The binder covered a mixed surface on a polymerase beta nucleotidyltransferase domain-containing protein from Pseudomonadota. This surface comprised a helix with exposed hydrophobic side chains and charged residues at either end, a neighboring strand with aromatic residues, and a short loop and helical turn beyond it. The 66-residue minibinder met it with two helices and the loop between them. All complexes were computer models, and all binding outcomes were predicted from them rather than measured.

Target sequence: MNIEDMKNAVAKWAVTEPIIRKAYVFGSRVRGTHKPNSDLDVAVEIYTLLGDENPLTTWICEAQRLKASIAGIVPMIIDLYWYGGAIETPCVHAGLQDGNIMVFDAEAALPT

Starting binder sequence: MSVELTPEQQAIVEEAVEFMTDPRYGPAVDDEEIIRAVKSRLIRRGDPEAADEVVELVREAKRRRR

Here is the predicted structure of the unmutated complex.
Amino acid sequence: MNIEDMKNAVAKWAVTEPIIRKAYVFGSRVRGTHKPNSDLDVAVEIYTLLGDENPLTTWICEAQRLKASIAGIVPMIIDLYWYGGAIETPCVHAGLQDGNIMVFDAEAALPT
Amino acid sequence: MSVELTPEQQAIVEEAVEFMTDPRYGPAVDDEEIIRAVKSRLIRRGDPEAADEVVELVREAKRRRR
């Protein structure tokens, strides 16, 4: 599966998940340092669900469902991560800075 | 401790533990902040007994550091 196919598959998944604000592919497959069997690293920014206090709460409580849904749509093993910014998720932030492709932006997709 | 967790509640425990122990998240989010988040969701869903059980399972898993 090439990078364009991976981008399209992740975007297709993100469209089905209303809580996804942005999605990125990153890691060794984006940098070109991967092995043939490497996982695809995916990071997401999310909205806070009604009733939750912050995105962290939403992530912890929704993450396993999201991981199951992406595994049902994207035909690769996915490492799915919450990106909450440089302060709350500094290691994910650093991984994105090393190389990423934004594959979905819910606010860019909405008609105005 | 005999509160049976739903599959959804078990998934919450799994993610909380993974979040606390995955080096790629790092230590920027305090363990107590994660525990408060889980507890608040379960209490809001009307299941305070499951919230207590989830908190205990998460604390126990953190002590093991695996």
């Amino acid at each position: 599966m090439n990078i364009e196919d991976m981008k399209n598959a992740v975007a297709k998944w993100a469209v089905t998940e209303p809580i996804i604000r942005k999605a990125y592919v990153f890691g060794s497959r984006v940098r070109g340092t991967h092995k043939p069997n490497s996982d695809l690293d995916v990071a997401v920014e999310i909205y806070t669900l009604l009733g939750d206090e912050n995105p962290l709460t939403t992530w912890i409580c929704e993450a396993q469902r999201l991981k199951a849904s992406i595994a049902g749509i994207v035909p690769m093993i996915i490492d799915l991560y919450w990106y909450g910014g440089a302060i709350e998720t500094p290691c994910v932030h650093a991984g994105l800075q090393d190389g990423n492709i934004m594959v979905f932006d819910a606010e860019a997709a909405l008609p105005t | 401790m005999s509160v049976e967790l739903t599959p959804e509640q078990q998934a919450i425990v799994e993610e909380a533990v993974e979040f606390m122990t995955d080096p790629r998240y790092g230590p920027a989010v305090d363990d107590e902040e994660i525990i408060r988040a889980v507890k608040s969701r379960l209490i809001r869903r009307g299941d305070p007994e499951a919230a207590d059980e989830v908190v205990e399972l998460v604390r126990e898993a953190k002590r093991r550091r695996r």

Each mutant was made from the best design so far and compared with it, and its mutations were carried forward only if it ranked higher.

The first mutant combined A16W in binder helix 1 with G26Y in the loop. A16 had only grazed target I60, and G26 had only grazed target C91. The mutant ranked far lower and could not be placed reliably on the target. Either large ring may have lacked room, but their effects could not be separated.

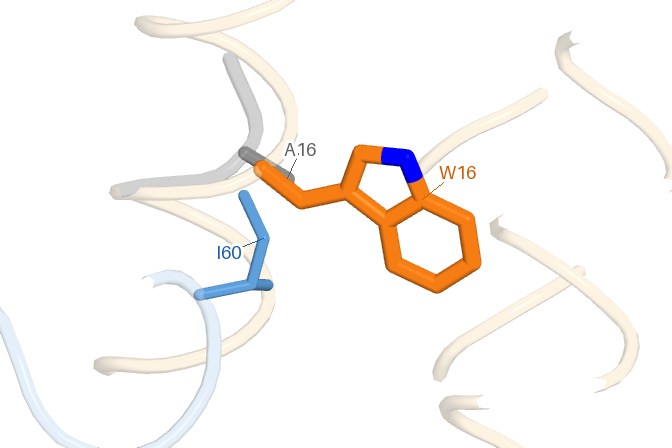
A16W near target I60, with the old side chain in gray, the new one in orange and target residues in blue. Only one of the repeated predictions is pictured each time, with dashes for its possible hydrogen bonds; the text goes by what most predictions agree on, which may be fewer bonds.

E15Y replaced a helix 1 glutamate that hydrogen-bonded to target W59 and Q64, lay against I60 and A63, and formed a salt bridge with K67. The mutation was predicted to be neutral. Tyrosine contacted all five residues and kept the hydrogen bond to W59, which may have offset the loss of its other polar interactions and of the salt bridges from binder E18 to target K67 and binder R24 to target D41.

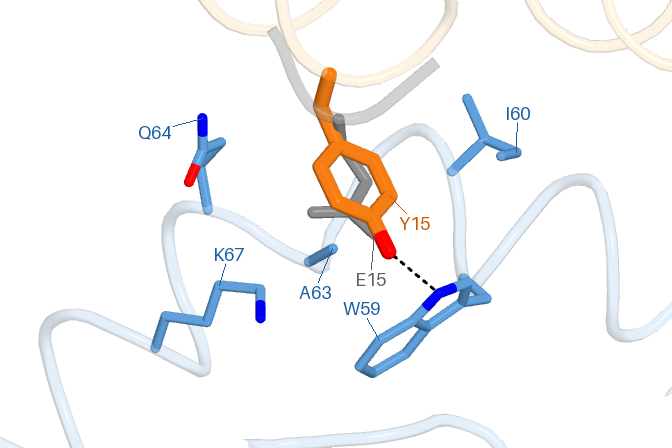
E15Y with target W59, I60, A63, Q64 and K67.

R41W altered helix 2, where the arginine bridged target D52 and E62 and rested against C61. It was predicted to be strongly deleterious, and no dependable complex emerged. Placing a bulky, uncharged ring between two carboxylates probably removed an important electrostatic anchor.

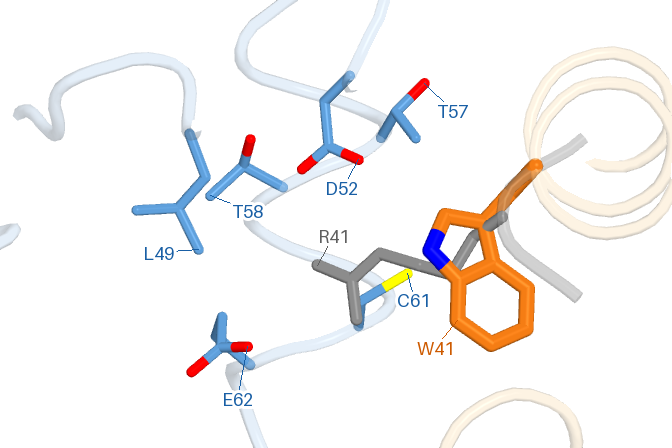
R41W with target D52, C61, E62 and their neighbors.

In the binder loop, R24W replaced an arginine that formed salt bridges with target D41 and D79, contacted and hydrogen-bonded to Y81, and made a backbone hydrogen bond with V92. The ranking was essentially unchanged. Tryptophan instead lay against target F26, Y81, C91, V92 and G95, suggesting that nonpolar contact could stand in for the polar network here.

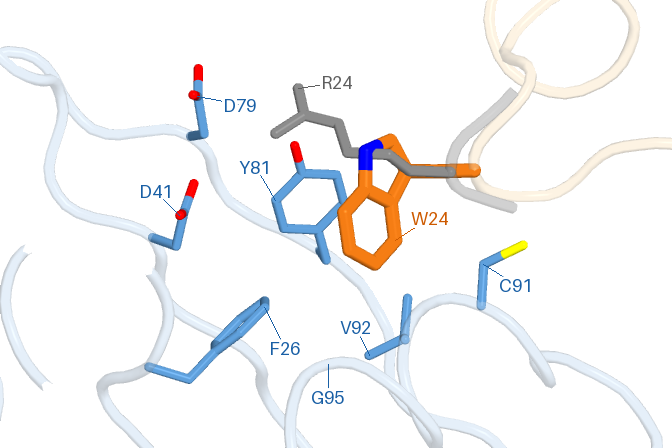
R24W with target D41, D79, Y81, C91, V92 and nearby residues.

A16G removed the methyl group that made marginal contact with target I60. This mutant ranked far lower, with no reliable binding arrangement. So slight a contact did not account for the result; the alanine more likely supported the binder's own structure, as glycine tends to destabilize helices.

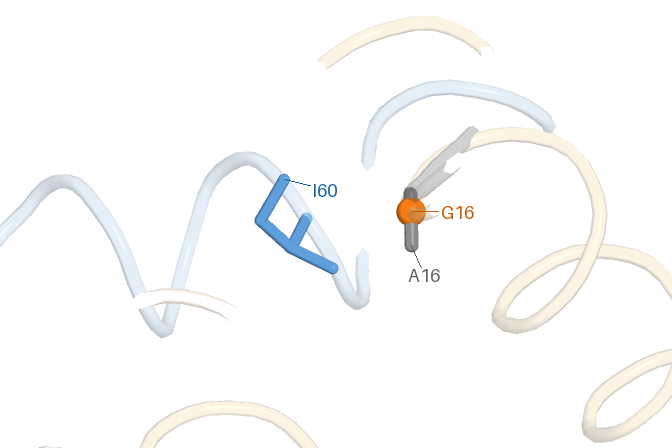
A16G near target I60.

A16Q put a longer, polar side chain at the same position beside target I60. It was predicted to be strongly deleterious, again without a trustworthy complex. Because glutamine is well suited to helices, the two single substitutions together suggested a tight site that needed a small, nonpolar, helix-forming residue.

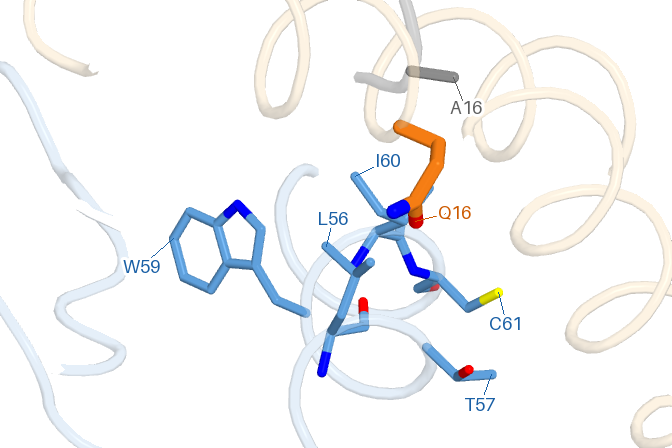
A16Q laid onto the earlier design's pose, with target L56, T57, W59, I60 and C61.

E33D shortened a helix 2 residue that touched target L56 and sat near the like charge of target E88. Predicted binding was about the same. Aspartate scarcely reached L56 but was no longer close to E88, so a lost contact and a reduced repulsion may have balanced, or both may have been minor.

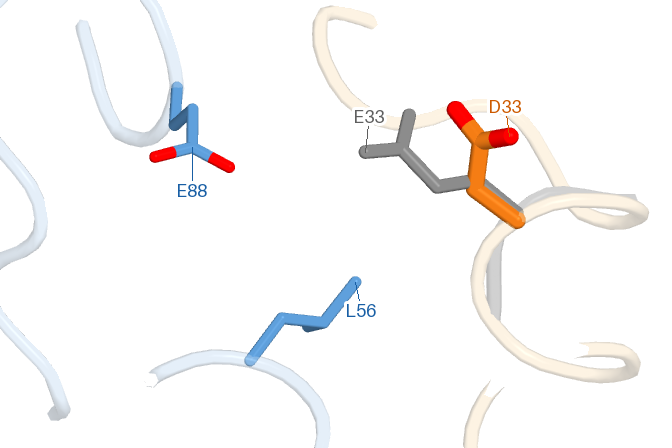
E33D with target L56 and E88.

E14H changed a helix 1 residue whose only partner was target Q64. The prediction was neutral. Histidine leaned against Q64 as glutamate had, implying that this contact did not depend on a negative charge.

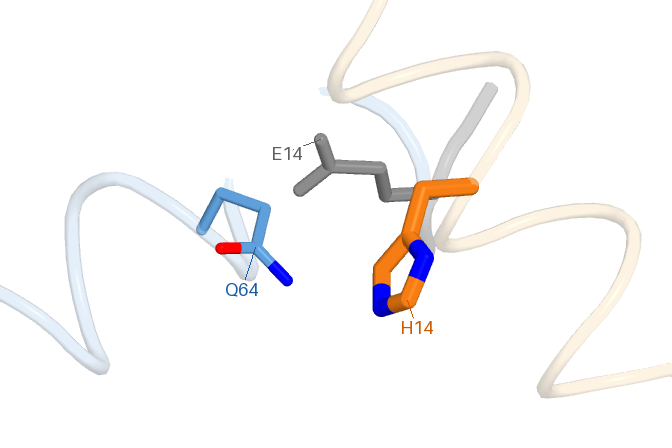
E14H beside target Q64.

E15F returned to the glutamate that bonded to target W59, Q64 and K67. The mutant was predicted to bind more weakly. Phenylalanine covered the same five target residues as tyrosine, and the same contacts were lost elsewhere, but it could not hydrogen-bond to W59. That bond probably explained why only the tyrosine was tolerated.

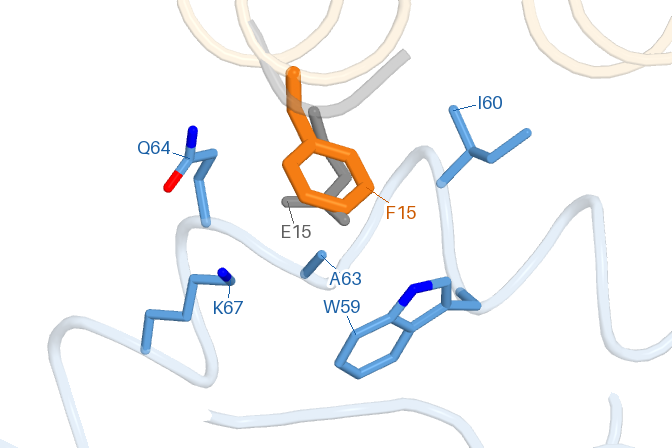
E15F with target W59, I60, A63, Q64 and K67.

G26A and V29I were introduced together in the loop, where G26 brushed target C91 and V29 touched target E88. The mutant ranked higher and became the best design so far. A26 made fuller contact with C91, I29 reached target L56 and W82 as well as E88, and binder A28 gained a backbone hydrogen bond with E88. The added nonpolar contact apparently outweighed the loss of the bonds from binder R24 to target D41 and V92 and from binder Y25 to the target W82 backbone. Neither mutation could be credited alone.

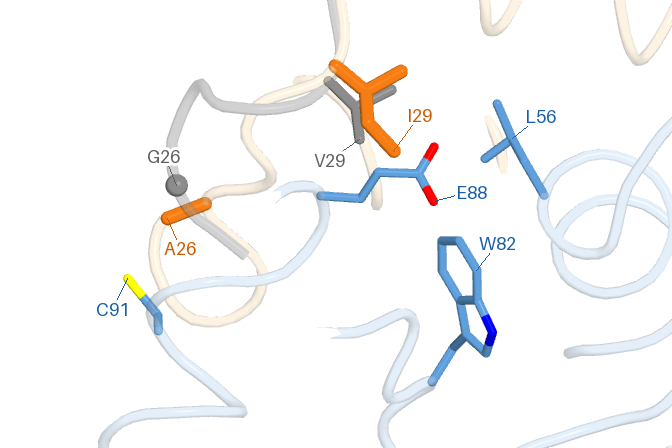
G26A and V29I with target L56, W82, E88 and C91.

A26P and I29R then replaced both new residues, which contacted target C91 and target L56, W82 and E88, respectively. The pair was predicted to be strongly deleterious. P26 touched target P90 instead of C91, and R29 formed a salt bridge with E88 but left L56 and W82. Binder E18 and R24 also lost salt bridges. The loss of hydrophobic contact, a loop distorted by proline, or both may have been responsible.

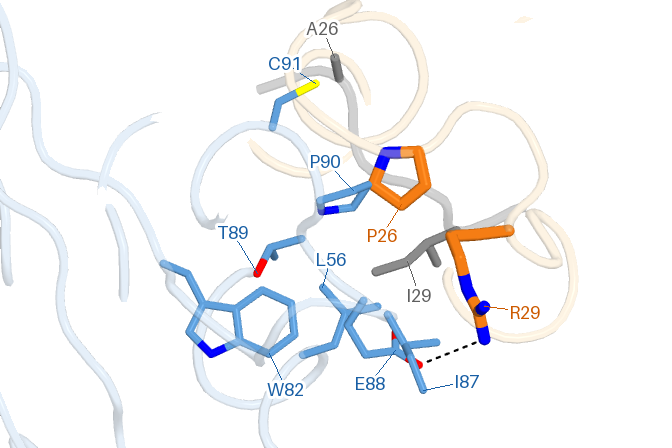
A26P and I29R with target L56, W82, E88, P90, C91 and adjacent residues.

E15T placed a short, branched residue where glutamate reached target W59, I60, A63, Q64 and K67. It ranked lower. Threonine kept only the I60 contact and the hydrogen bond to Q64, and was probably too short to reach W59 or K67. New salt bridges from binder R44 to target D52 and E53 did not make up the difference.

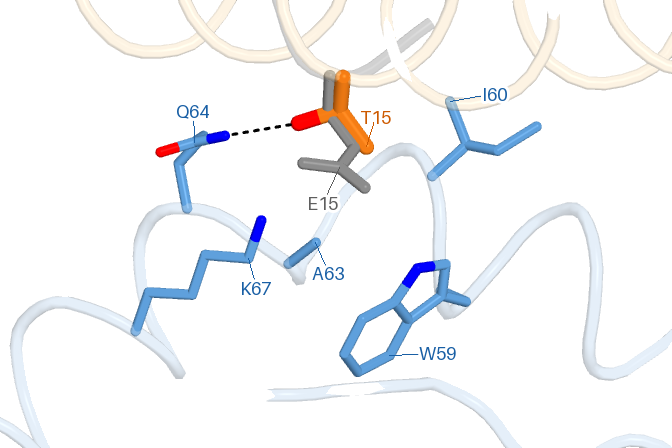
E15T with target W59, I60, A63, Q64 and K67.

A37S added a hydroxyl to a helix 2 alanine lying against target T57. The mutation was predicted to be neutral. Serine hydrogen-bonded to T57 and also touched target L56, but the cost of shedding water from its hydroxyl may have canceled the gain.

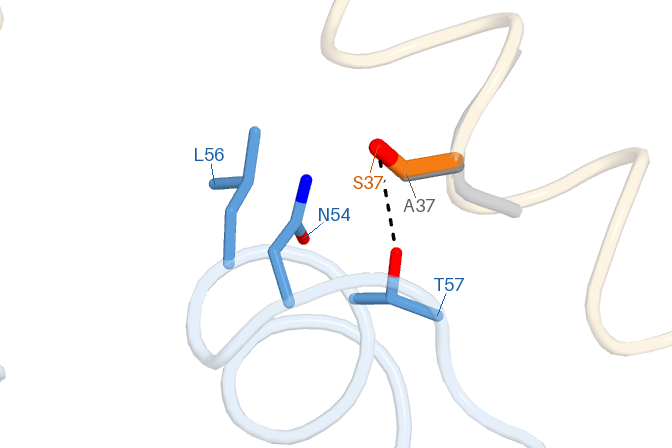
A37S with target N54, L56 and T57.

A37T was paired with V38E, altering the residues that faced target T57 and I60, respectively. The mutant ranked far lower, and its position on the target was uncertain. Burying a carboxylate against I60 was a plausible cause, although the branched threonine could also have crowded the interface.

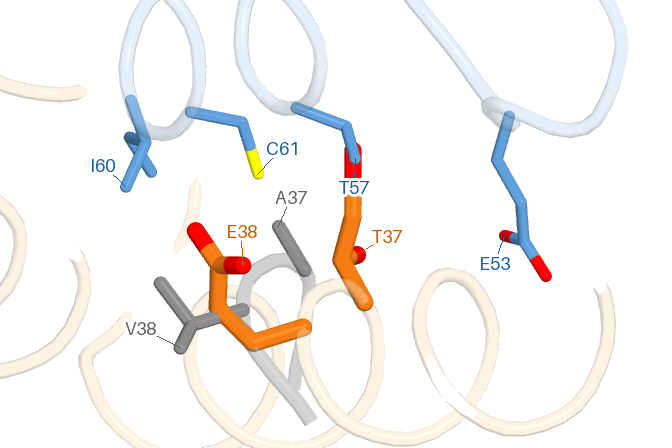
A37T and V38E with target E53, T57, I60 and C61.

E33Y and I34V changed adjacent helix 2 residues, of which E33 touched target L56 near E88 and I34 touched target I60. This mutant was predicted to bind more weakly. Y33 kept the L56 contact and hydrogen-bonded to target N54, and V34 still met I60. However, binder R24, A26 and A28 lost interactions with target D79, C91 and E88, respectively, so one or both mutations may have shifted the loop.

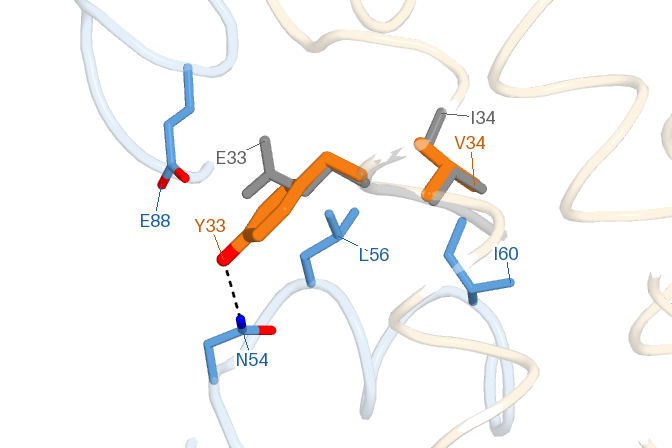
E33Y and I34V with target N54, L56, I60 and E88.

R36H replaced a helix 2 arginine that had no consistent contact with the target. It was predicted to be beneficial and was carried forward with G26A and V29I. Histidine formed a hydrogen bond with target E53. The shorter, less flexible side chain may have held this edge contact more readily than arginine could.

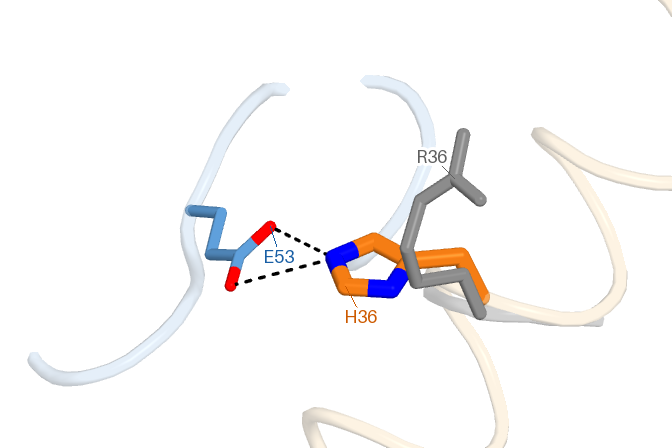
R36H beside target E53.

E15T was tested again, now alongside H36, removing the glutamate's links to target W59 and K67. The mutant ranked lower. Threonine again retained only I60 and Q64, while binder F19, R24 and A26 lost interactions with target I60, D79 and C91. The repeat supported the inference that position 15 needed both reach and a polar tip.

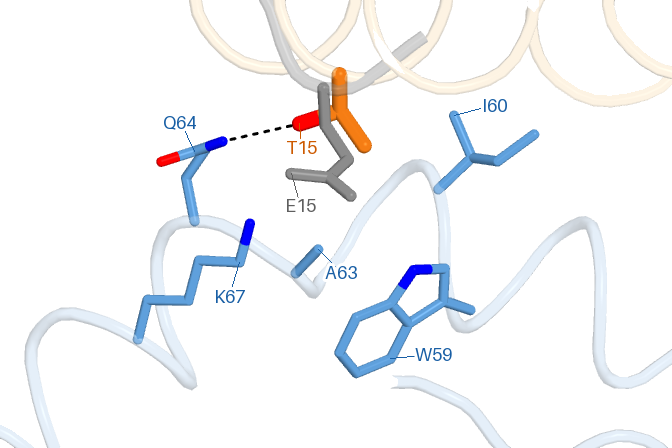
E15T in the H36 background, with target W59, I60, A63, Q64 and K67.

R24M replaced the loop arginine, which by this stage formed a salt bridge with target D79 and lay against Y81. The mutant was predicted to bind more tightly and was retained. Methionine contacted target Y81, C91 and V92, while binder Y25 regained its hydrogen bond to the target W82 backbone and touched T89. Some contacts were lost, including those from binder A26 to target C91 and binder F19 to target I60. A flexible nonpolar chain probably suited this patch better than a charged one. Tryptophan had been neutral here, but in an earlier background, so the two were not directly comparable.

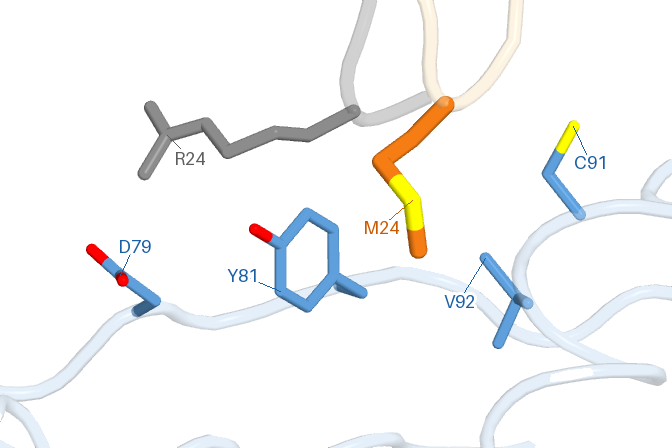
R24M with target D79, Y81, C91 and V92.

The best design overall carried R24M, G26A, V29I and R36H. It ranked far higher than the starting design, and its interface was predicted with confidence.

Final binder sequence: MSVELTPEQQAIVEEAVEFMTDPMYAPAIDDEEIIHAVKSRLIRRGDPEAADEVVELVREAKRRRR

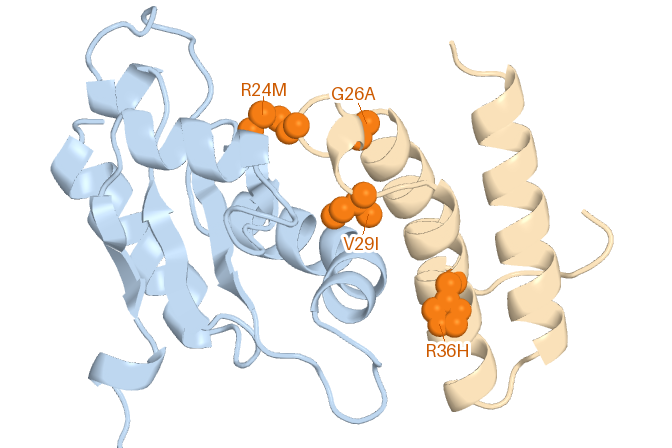
The final complex, with the target in pale blue, the binder in pale orange and the side chains that differ from the start as orange spheres.

Taken together, the predictions favored a hydrophobic center bordered by specific polar contacts. In the center, binder F19 and I29 covered target L56 and W82, and binder I34 and V38 covered target I60. The loop was best served by methionine at 24, facing target Y81, C91 and V92, and by alanine at 26 paired with isoleucine at 29. At the border, the models favored arginine at 41 between target D52 and E62, histidine at 36 beside target E53, and a long side chain at 15 able to hydrogen-bond to target W59, with glutamate also pairing with K67. Position 16 appeared to need alanine, alanine or serine suited position 37, and positions 14 and 33 accepted histidine and aspartate, respectively.

The predictions disfavored glycine or glutamine at 16, a short or purely nonpolar residue at 15, and tryptophan at 41. They also argued against paired changes that brought in bulky rings at 16 and 26, introduced charge at 29 or 38, or combined tyrosine at 33 with valine at 34, although the individual mutations in those pairs were not tested alone.